# Editing a nanobody against a WxcM-like protein

The target is a WxcM-like protein from Arcicella: MAKLIILPQFIDERGELTVVENLFPHNYKSVCFIKNADGFVRERESKKKSHQALICINGSVDVSVKLNGKIQTYTLSSSNQCLLLKPEEWNILDNFKNNAILLVASNENYAIGDL

The starting nanobody, numbered sequentially along its chain, is: QVQLVESGGGLVQPGGSLRLSCAASGSTSSLYSRGWYRQAPGKQRELVAHIFGGGSTIYADSVKGRFTISRDNAKNTVYLQMNSLKPEDTAVYYCNENLYIILDPDDPDDDYYYSWGQGTQVTVSS

A model of the two together, with the target as the first chain:
């Protein structure tokens, strides 16, 4: 089941620091980011054995996840929000807004076509 | 591995106050958050309040303005001051420590990565 979590964040006059560590039991092997995606929809199925963490580090994006035949939608609109996807979860990325930048961390190497 | 010891639960009348304490042994990271979830009979466990080592806090909407979480780093203890208690606050309150805050903690696999206290009963009844 997809899981929404709040990451540790430190804010002072120098700005905001958000820490991403130990999100799943495997080492990170790839980090990708999507930008300039307003007006496009991406439909994805996470690879077998792939754990992914989705963080919208600027702007906002909607992530719809299929869960037991039902679709649940999450809006990522703050950089301390992280959506954890389990292996083989179907999802749609939609409604990129406000110069959205979506970061995707994974425990697997990137392969062409994964996003 | 951290061990969490809870205290401060009990029976109180509506409008009353209680203070929960959660002392930890073995915890040394300022990145870890510590706080409270609660579970009423027949309901899912829900977030109540959490505090990060840097002082940032999160509260459930149902307790904002009534509950205050605080941290005493010298004692390695987190406190939950509960004021203006209502019957709906009746639940088992679980202390939790984690690197991040889980908004929906109903997944059994979450026990693998998180430290939980054994729970303390809070009962608000006339």

All structures and outcomes here are computed predictions, and none has been tested by experiment.

## 1. D109G

D109G, in the binder's CDR3 loop, is predicted to destabilize the complex relative to the starting design. The edit removes a negative charge and frees the backbone, but neither design is placed reliably on the target, so contacts cannot explain the result. The starting design remains the incumbent, the best so far.

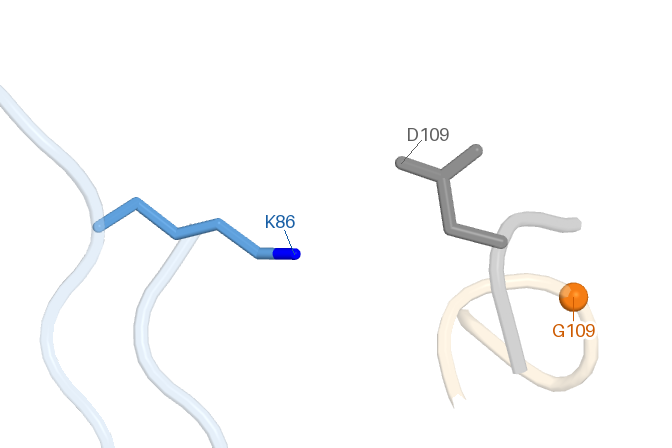
D109G near target Lys86, with the old side chain in gray, the new one in orange and the target in blue. In every panel, a dashed line is a polar contact in that particular model; the text counts only contacts that most of the models share.

## 2. D110F

Making the next CDR3 aspartate aromatic, with D110F, is also predicted to destabilize the complex. The binding geometry is uncertain before and after, and the edit is dropped.

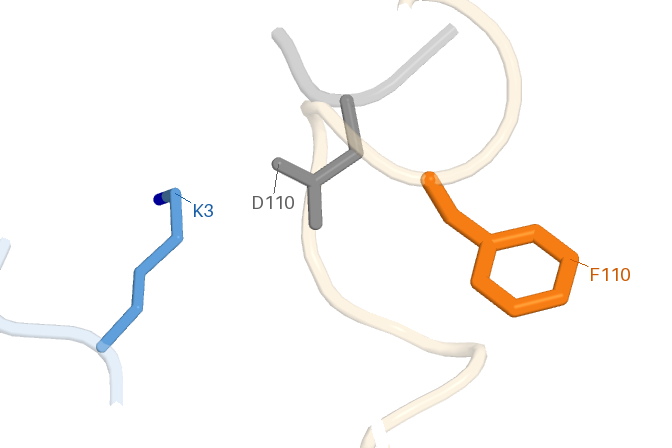
D110F beside target Lys3.

## 3. L103K

L103K puts a positive charge in place of a CDR3 leucine and is predicted to destabilize the complex. Again there are no dependable contacts to compare, and the incumbent stays.

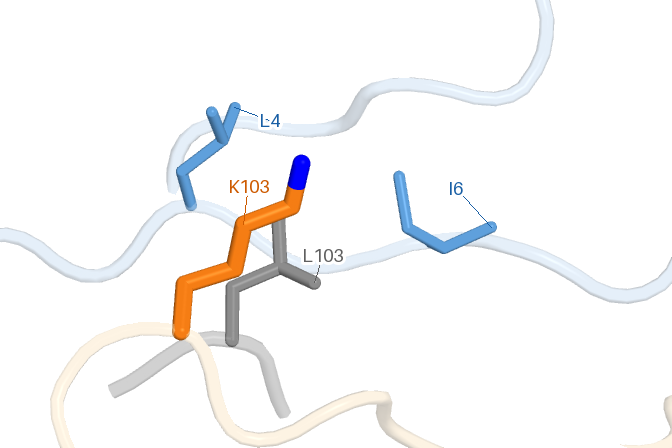
L103K with target Leu4 and Ile6.

## 4. Y114F

Y114F removes a hydroxyl from a CDR3 ring and is predicted to stabilize the complex. The new phenylalanine has no consistent contact with the target, so direct contacts do not explain the gain. This mutant becomes the incumbent.

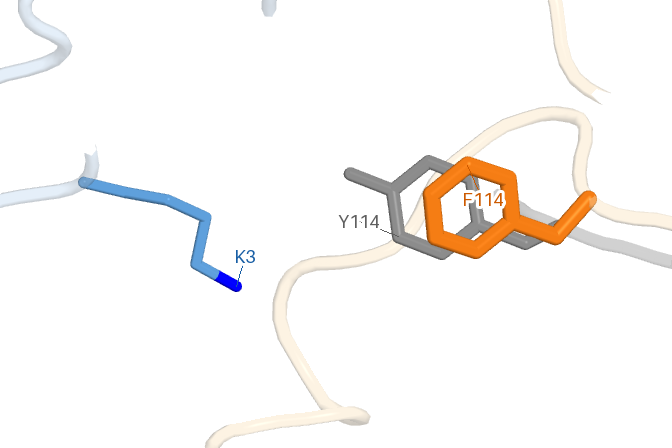
Y114F with target Lys3.

## 5. L31W/I101L

Together, L31W in CDR1 and I101L in CDR3 are predicted to destabilize the complex greatly. In the incumbent, Leu31 rests against target Pro8, Phe10 and Val19, while binder Ile101 hydrogen-bonds to target Ile6, backbone to backbone. The mutant has no reliable placement and is discarded. This comparison alone cannot divide the blame between the edits.

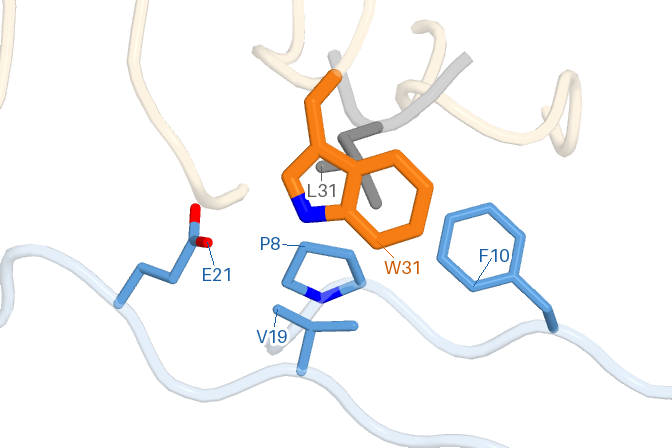
L31W with target Pro8, Phe10, Val19 and Glu21.

## 6. S30A

With S30A in CDR1, predicted stability is essentially unchanged. Serine and alanine both just graze target Phe10, which suggests that the hydroxyl contributes little. Binder Tyr112 loses its contact with target Pro25 at no evident net cost. The incumbent is retained.

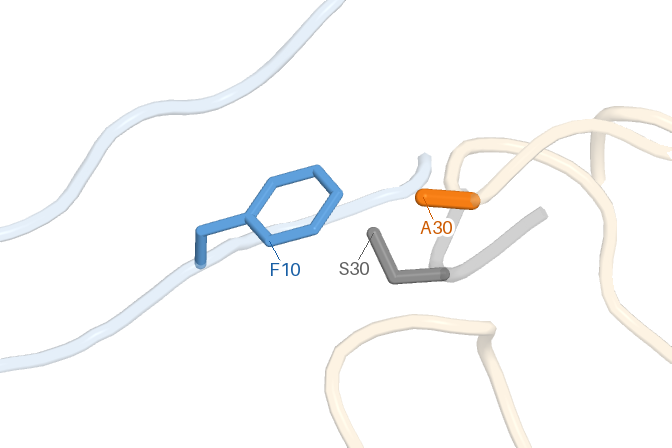
S30A beside target Phe10.

## 7. I101L

On its own, I101L is predicted to destabilize the complex severely, and it is rejected. The arrangement that bonds binder Ile101 to target Ile6 gives way to an uncertain one. Leucine has the same backbone groups, but isoleucine branches at its beta carbon and favors an extended chain, which may help align those groups with the target's strand.

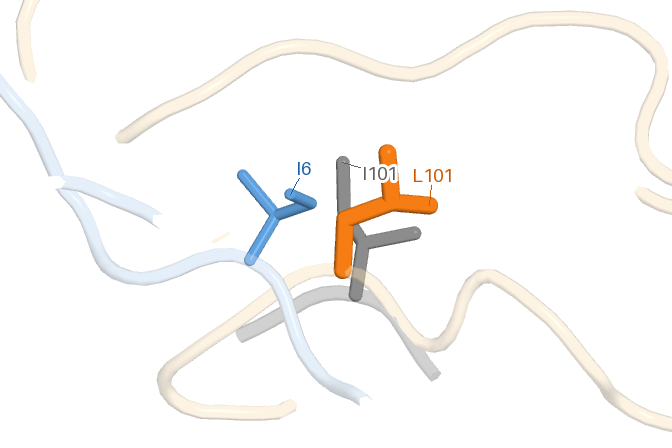
I101L beside target Ile6.

## 8. L99P/I101L

The CDR3 pair L99P/I101L is predicted to destabilize the complex strongly. The incumbent's Leu99 lies against target Glu21 and its Ile101 pairs with target Ile6, whereas the mutant finds no clear position. Because I101L alone causes a large loss, this says little about the proline. Neither edit is kept.

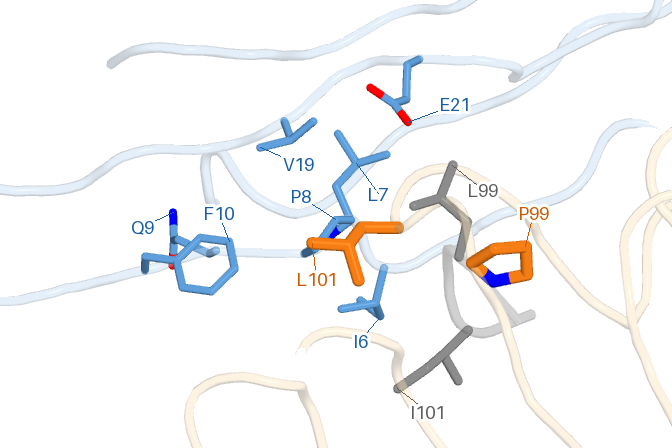
L99P/I101L laid onto the incumbent's pose, with target Ile6 through Phe10, Val19 and Glu21.

## 9. L31W

By itself, L31W is predicted to destabilize the complex. Leucine's fit against target Pro8, Phe10 and Val19 is replaced by an uncertain binding mode. The larger indole ring may be hard to accommodate in this incumbent, which stays unchanged.

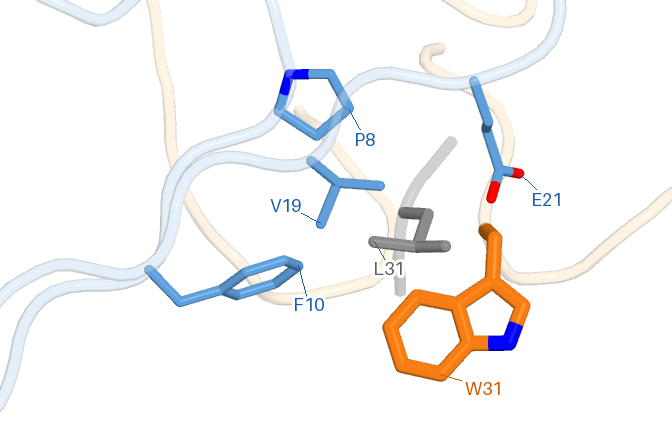
L31W among target Pro8, Phe10, Val19 and Glu21.

## 10. I101Y

A large destabilization is predicted for I101Y, so the incumbent stands. The backbone bond to target Ile6 can no longer be assigned with confidence. Tyrosine, like leucine, lacks a beta branch, so both results suggest that isoleucine's shape matters here.

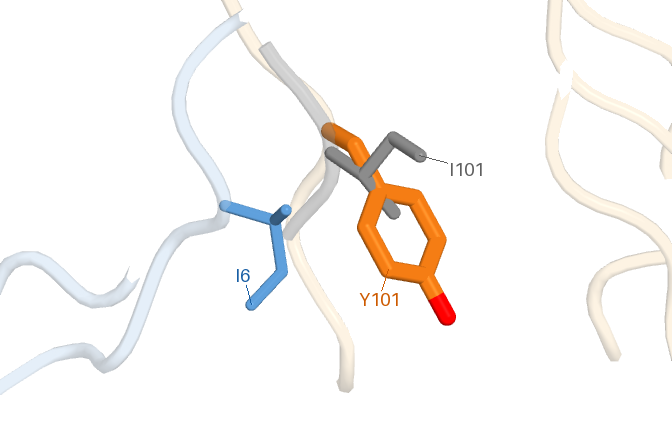
I101Y beside target Ile6.

## 11. D110S

D110S is predicted to destabilize the complex and is set aside. The incumbent's Asp110 forms a salt bridge with target Lys86, while the mutant's placement is unresolved. Neither serine nor the earlier phenylalanine carries a negative charge, a plausible reason for both losses.

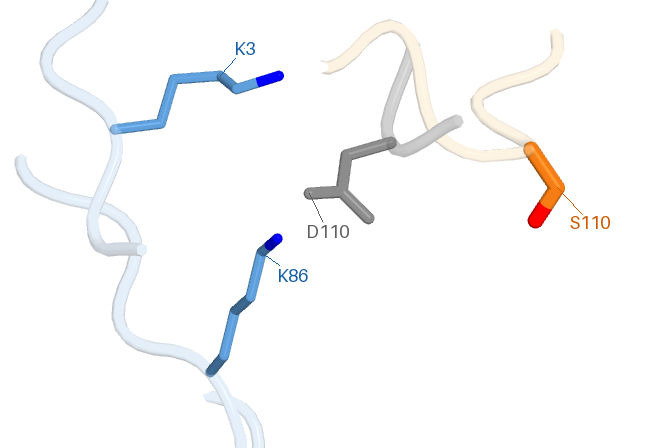
D110S laid onto the incumbent's pose, with target Lys3 and Lys86.

## 12. L103E

Introducing an acid through L103E is predicted to destabilize the complex sharply. Binder Leu103 makes a backbone hydrogen bond with target Leu4 and nestles against target Leu4 and Ile6. Glutamate, like lysine before it, yields no dependable arrangement, probably because this nonpolar patch suits neither charge. Leucine stays.

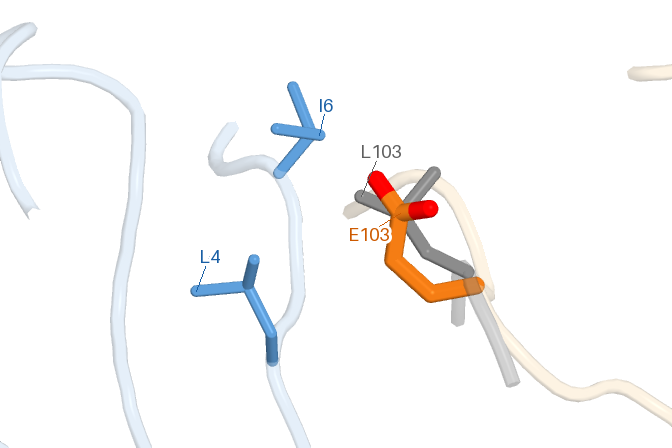
L103E with target Leu4 and Ile6.

## 13. I58V

I58V shortens a CDR2 side chain by one carbon and is predicted to stabilize the complex. Isoleucine only brushes target Ile6, whereas valine sits against it. The smaller residue may let the surfaces settle closer together. The edit joins Y114F in the incumbent.

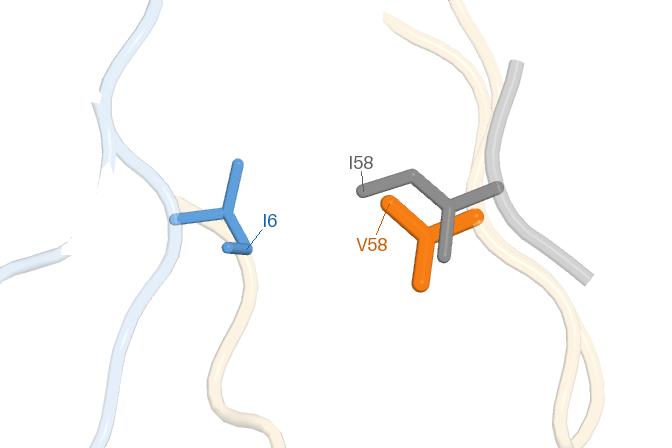
I58V beside target Ile6.

## 14. D104T

In CDR3, D104T is predicted to stabilize the complex and is carried forward. Aspartate skims target Lys3, Leu4 and Tyr74. Threonine presses against target Leu4 and hydrogen-bonds to its backbone, a dual role that suits a side chain with both a methyl and a hydroxyl. This apparently outweighs the loss of a salt bridge between binder Asp110 and target Lys3.

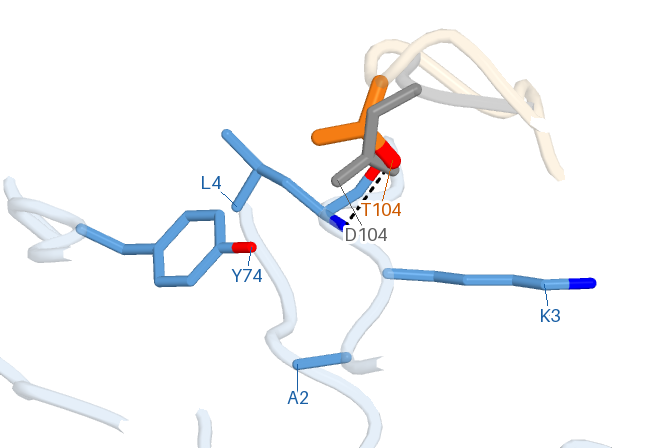
D104T with target Ala2, Lys3, Leu4 and Tyr74.

## 15. L31W/L99P

Combining L31W with L99P is predicted to stabilize the complex, and the mutant becomes the incumbent. Binder Leu31 by now lies against only target Phe10, but tryptophan spreads across target Pro8, Phe10, Val19 and Glu21. Binder Leu99 leans on target Glu21 and Asn22, while proline makes just glancing contact with these and target Pro8.

Elsewhere, binder Ile102 gains target Ile5, binder Tyr112 trades target Pro25 for Lys3 and Leu23, and binder Tyr113 leaves target Asn22.

Why would tryptophan be acceptable now? Proline may make room near target Glu21. However, I58V and D104T have also arrived since L31W was tried alone, so neither new edit can take the credit separately.

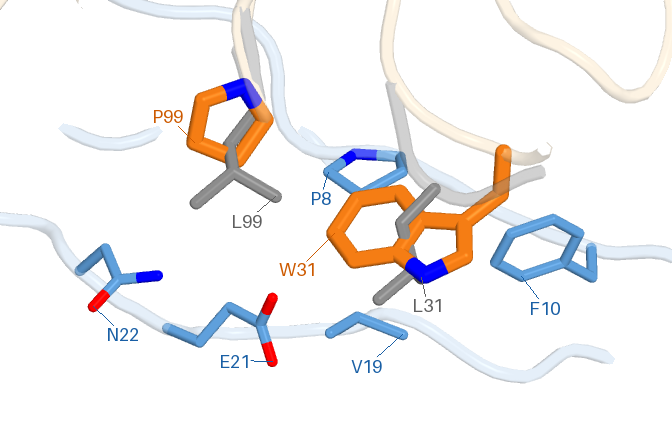
L31W/L99P with target Pro8, Phe10, Val19, Glu21 and Asn22.

## 16. F52Y

F52Y adds a hydroxyl in CDR2 and is predicted to destabilize the complex greatly. Binder Phe52 covers target Ile6, Leu7 and Pro8, but the tyrosine mutant cannot be placed reliably. Its hydroxyl may crowd this nonpolar site or be buried without a partner. The incumbent keeps phenylalanine.

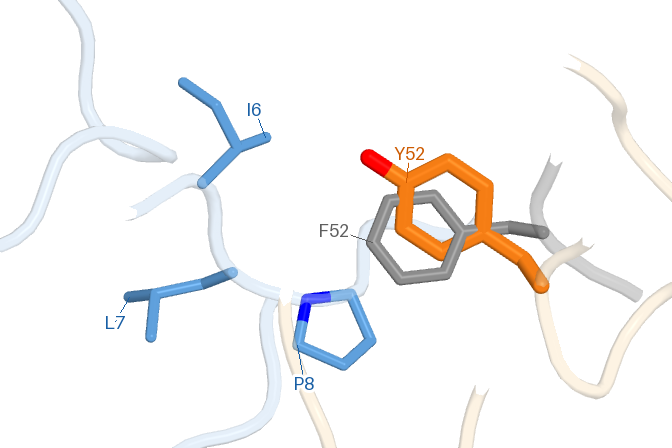
F52Y with target Ile6, Leu7 and Pro8.

## 17. W31G

Removing the CDR1 indole with W31G is predicted to destabilize the complex severely. Broad coverage of target Pro8, Phe10, Val19 and Glu21 shrinks to a faint touch on Pro8. Although binder Pro99 settles against target Asn22, binder Ile102 loses target Ile5, and binder Tyr112 loses target Leu23 and Phe24. The tryptophan thus seems to support CDR3 contacts as well as its own, and it is retained.

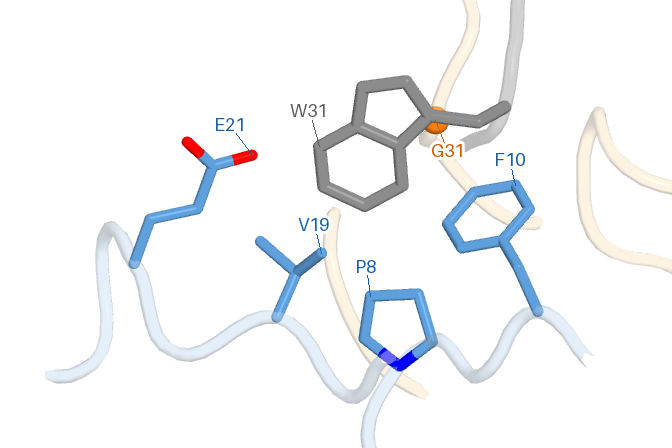
W31G with target Pro8, Phe10, Val19 and Glu21.

## 18. D110A/Y112K

The CDR3 mutant D110A/Y112K is predicted to destabilize the complex strongly and is discarded. In this incumbent, Asp110 forms salt bridges with target Lys3 and Lys86; alanine scarcely reaches Lys3. Binder Tyr112 fits against target Lys3, Leu23, Phe24, Leu84 and Lys86; lysine holds no lasting contact. Binder Ile102 and Phe114 also lose target Ile5 and Asn22, respectively. Lost packing and unfavorable charge could both contribute, but the edits are not tested separately.

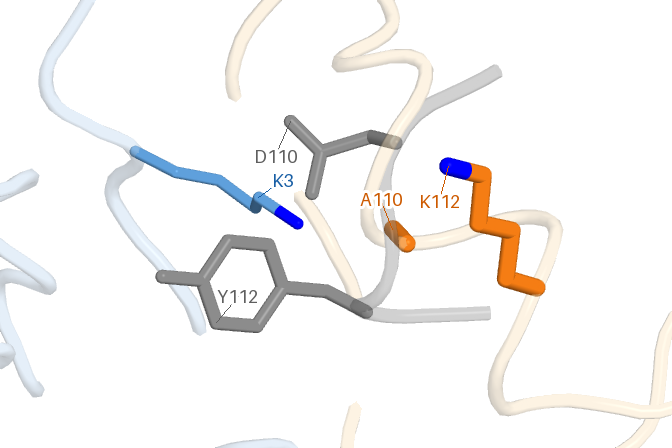
D110A/Y112K near target Lys3, with the old binder laid onto the new pose.

## The final design

The overall best design carries L31W/I58V/L99P/D104T/Y114F. It has a confidently modelled interface and is predicted to form a far more stable complex than the starting nanobody.

Its sequence is: QVQLVESGGGLVQPGGSLRLSCAASGSTSSWYSRGWYRQAPGKQRELVAHIFGGGSTVYADSVKGRFTISRDNAKNTVYLQMNSLKPEDTAVYYCNENPYIILTPDDPDDDYYFSWGQGTQVTVSS

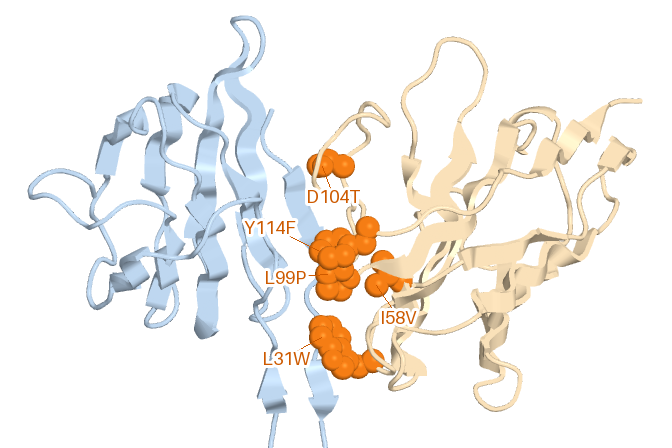
The final complex, with the target in pale blue, the binder in pale orange and the side chains changed from the start as orange spheres.

## What this target wants from a binder

The predictions favor a CDR3 that pairs with the target's N-terminal strand, with binder Ile101 and Leu103 bonding to the backbone of target Ile6 and Leu4. Isoleucine is preferred at 101, a nonpolar side chain at 103, and threonine over aspartate at 104. Binder Tyr100 and Ile102 add hydrophobic contact around target Ile5.

Around this strand, the predictions favor aromatic rings: binder Phe52 over target Ile6 to Pro8, binder Tyr112 by target Leu23, Phe24 and Leu84, and binder Trp31 by target Phe10 and Val19. That tryptophan is favored only in the design that also has Pro99, Val58 and Thr104. Compact valine suits binder position 58, and phenylalanine suits 114, which ends up against target Asn22. Acidic residues complete the modelled interface, with binder Asp106 pairing with target Lys3, and binder Asp110 with target Lys3 and Lys86.

In the binder, the predictions argue against leucine or tyrosine at 101, either charge at 103, an added hydroxyl at 52, glycine at 31 and loss of the acid at 110. Glycine at 109 and lysine at 112 are also suspect, though the first is tried only in the starting design and the second only alongside D110A.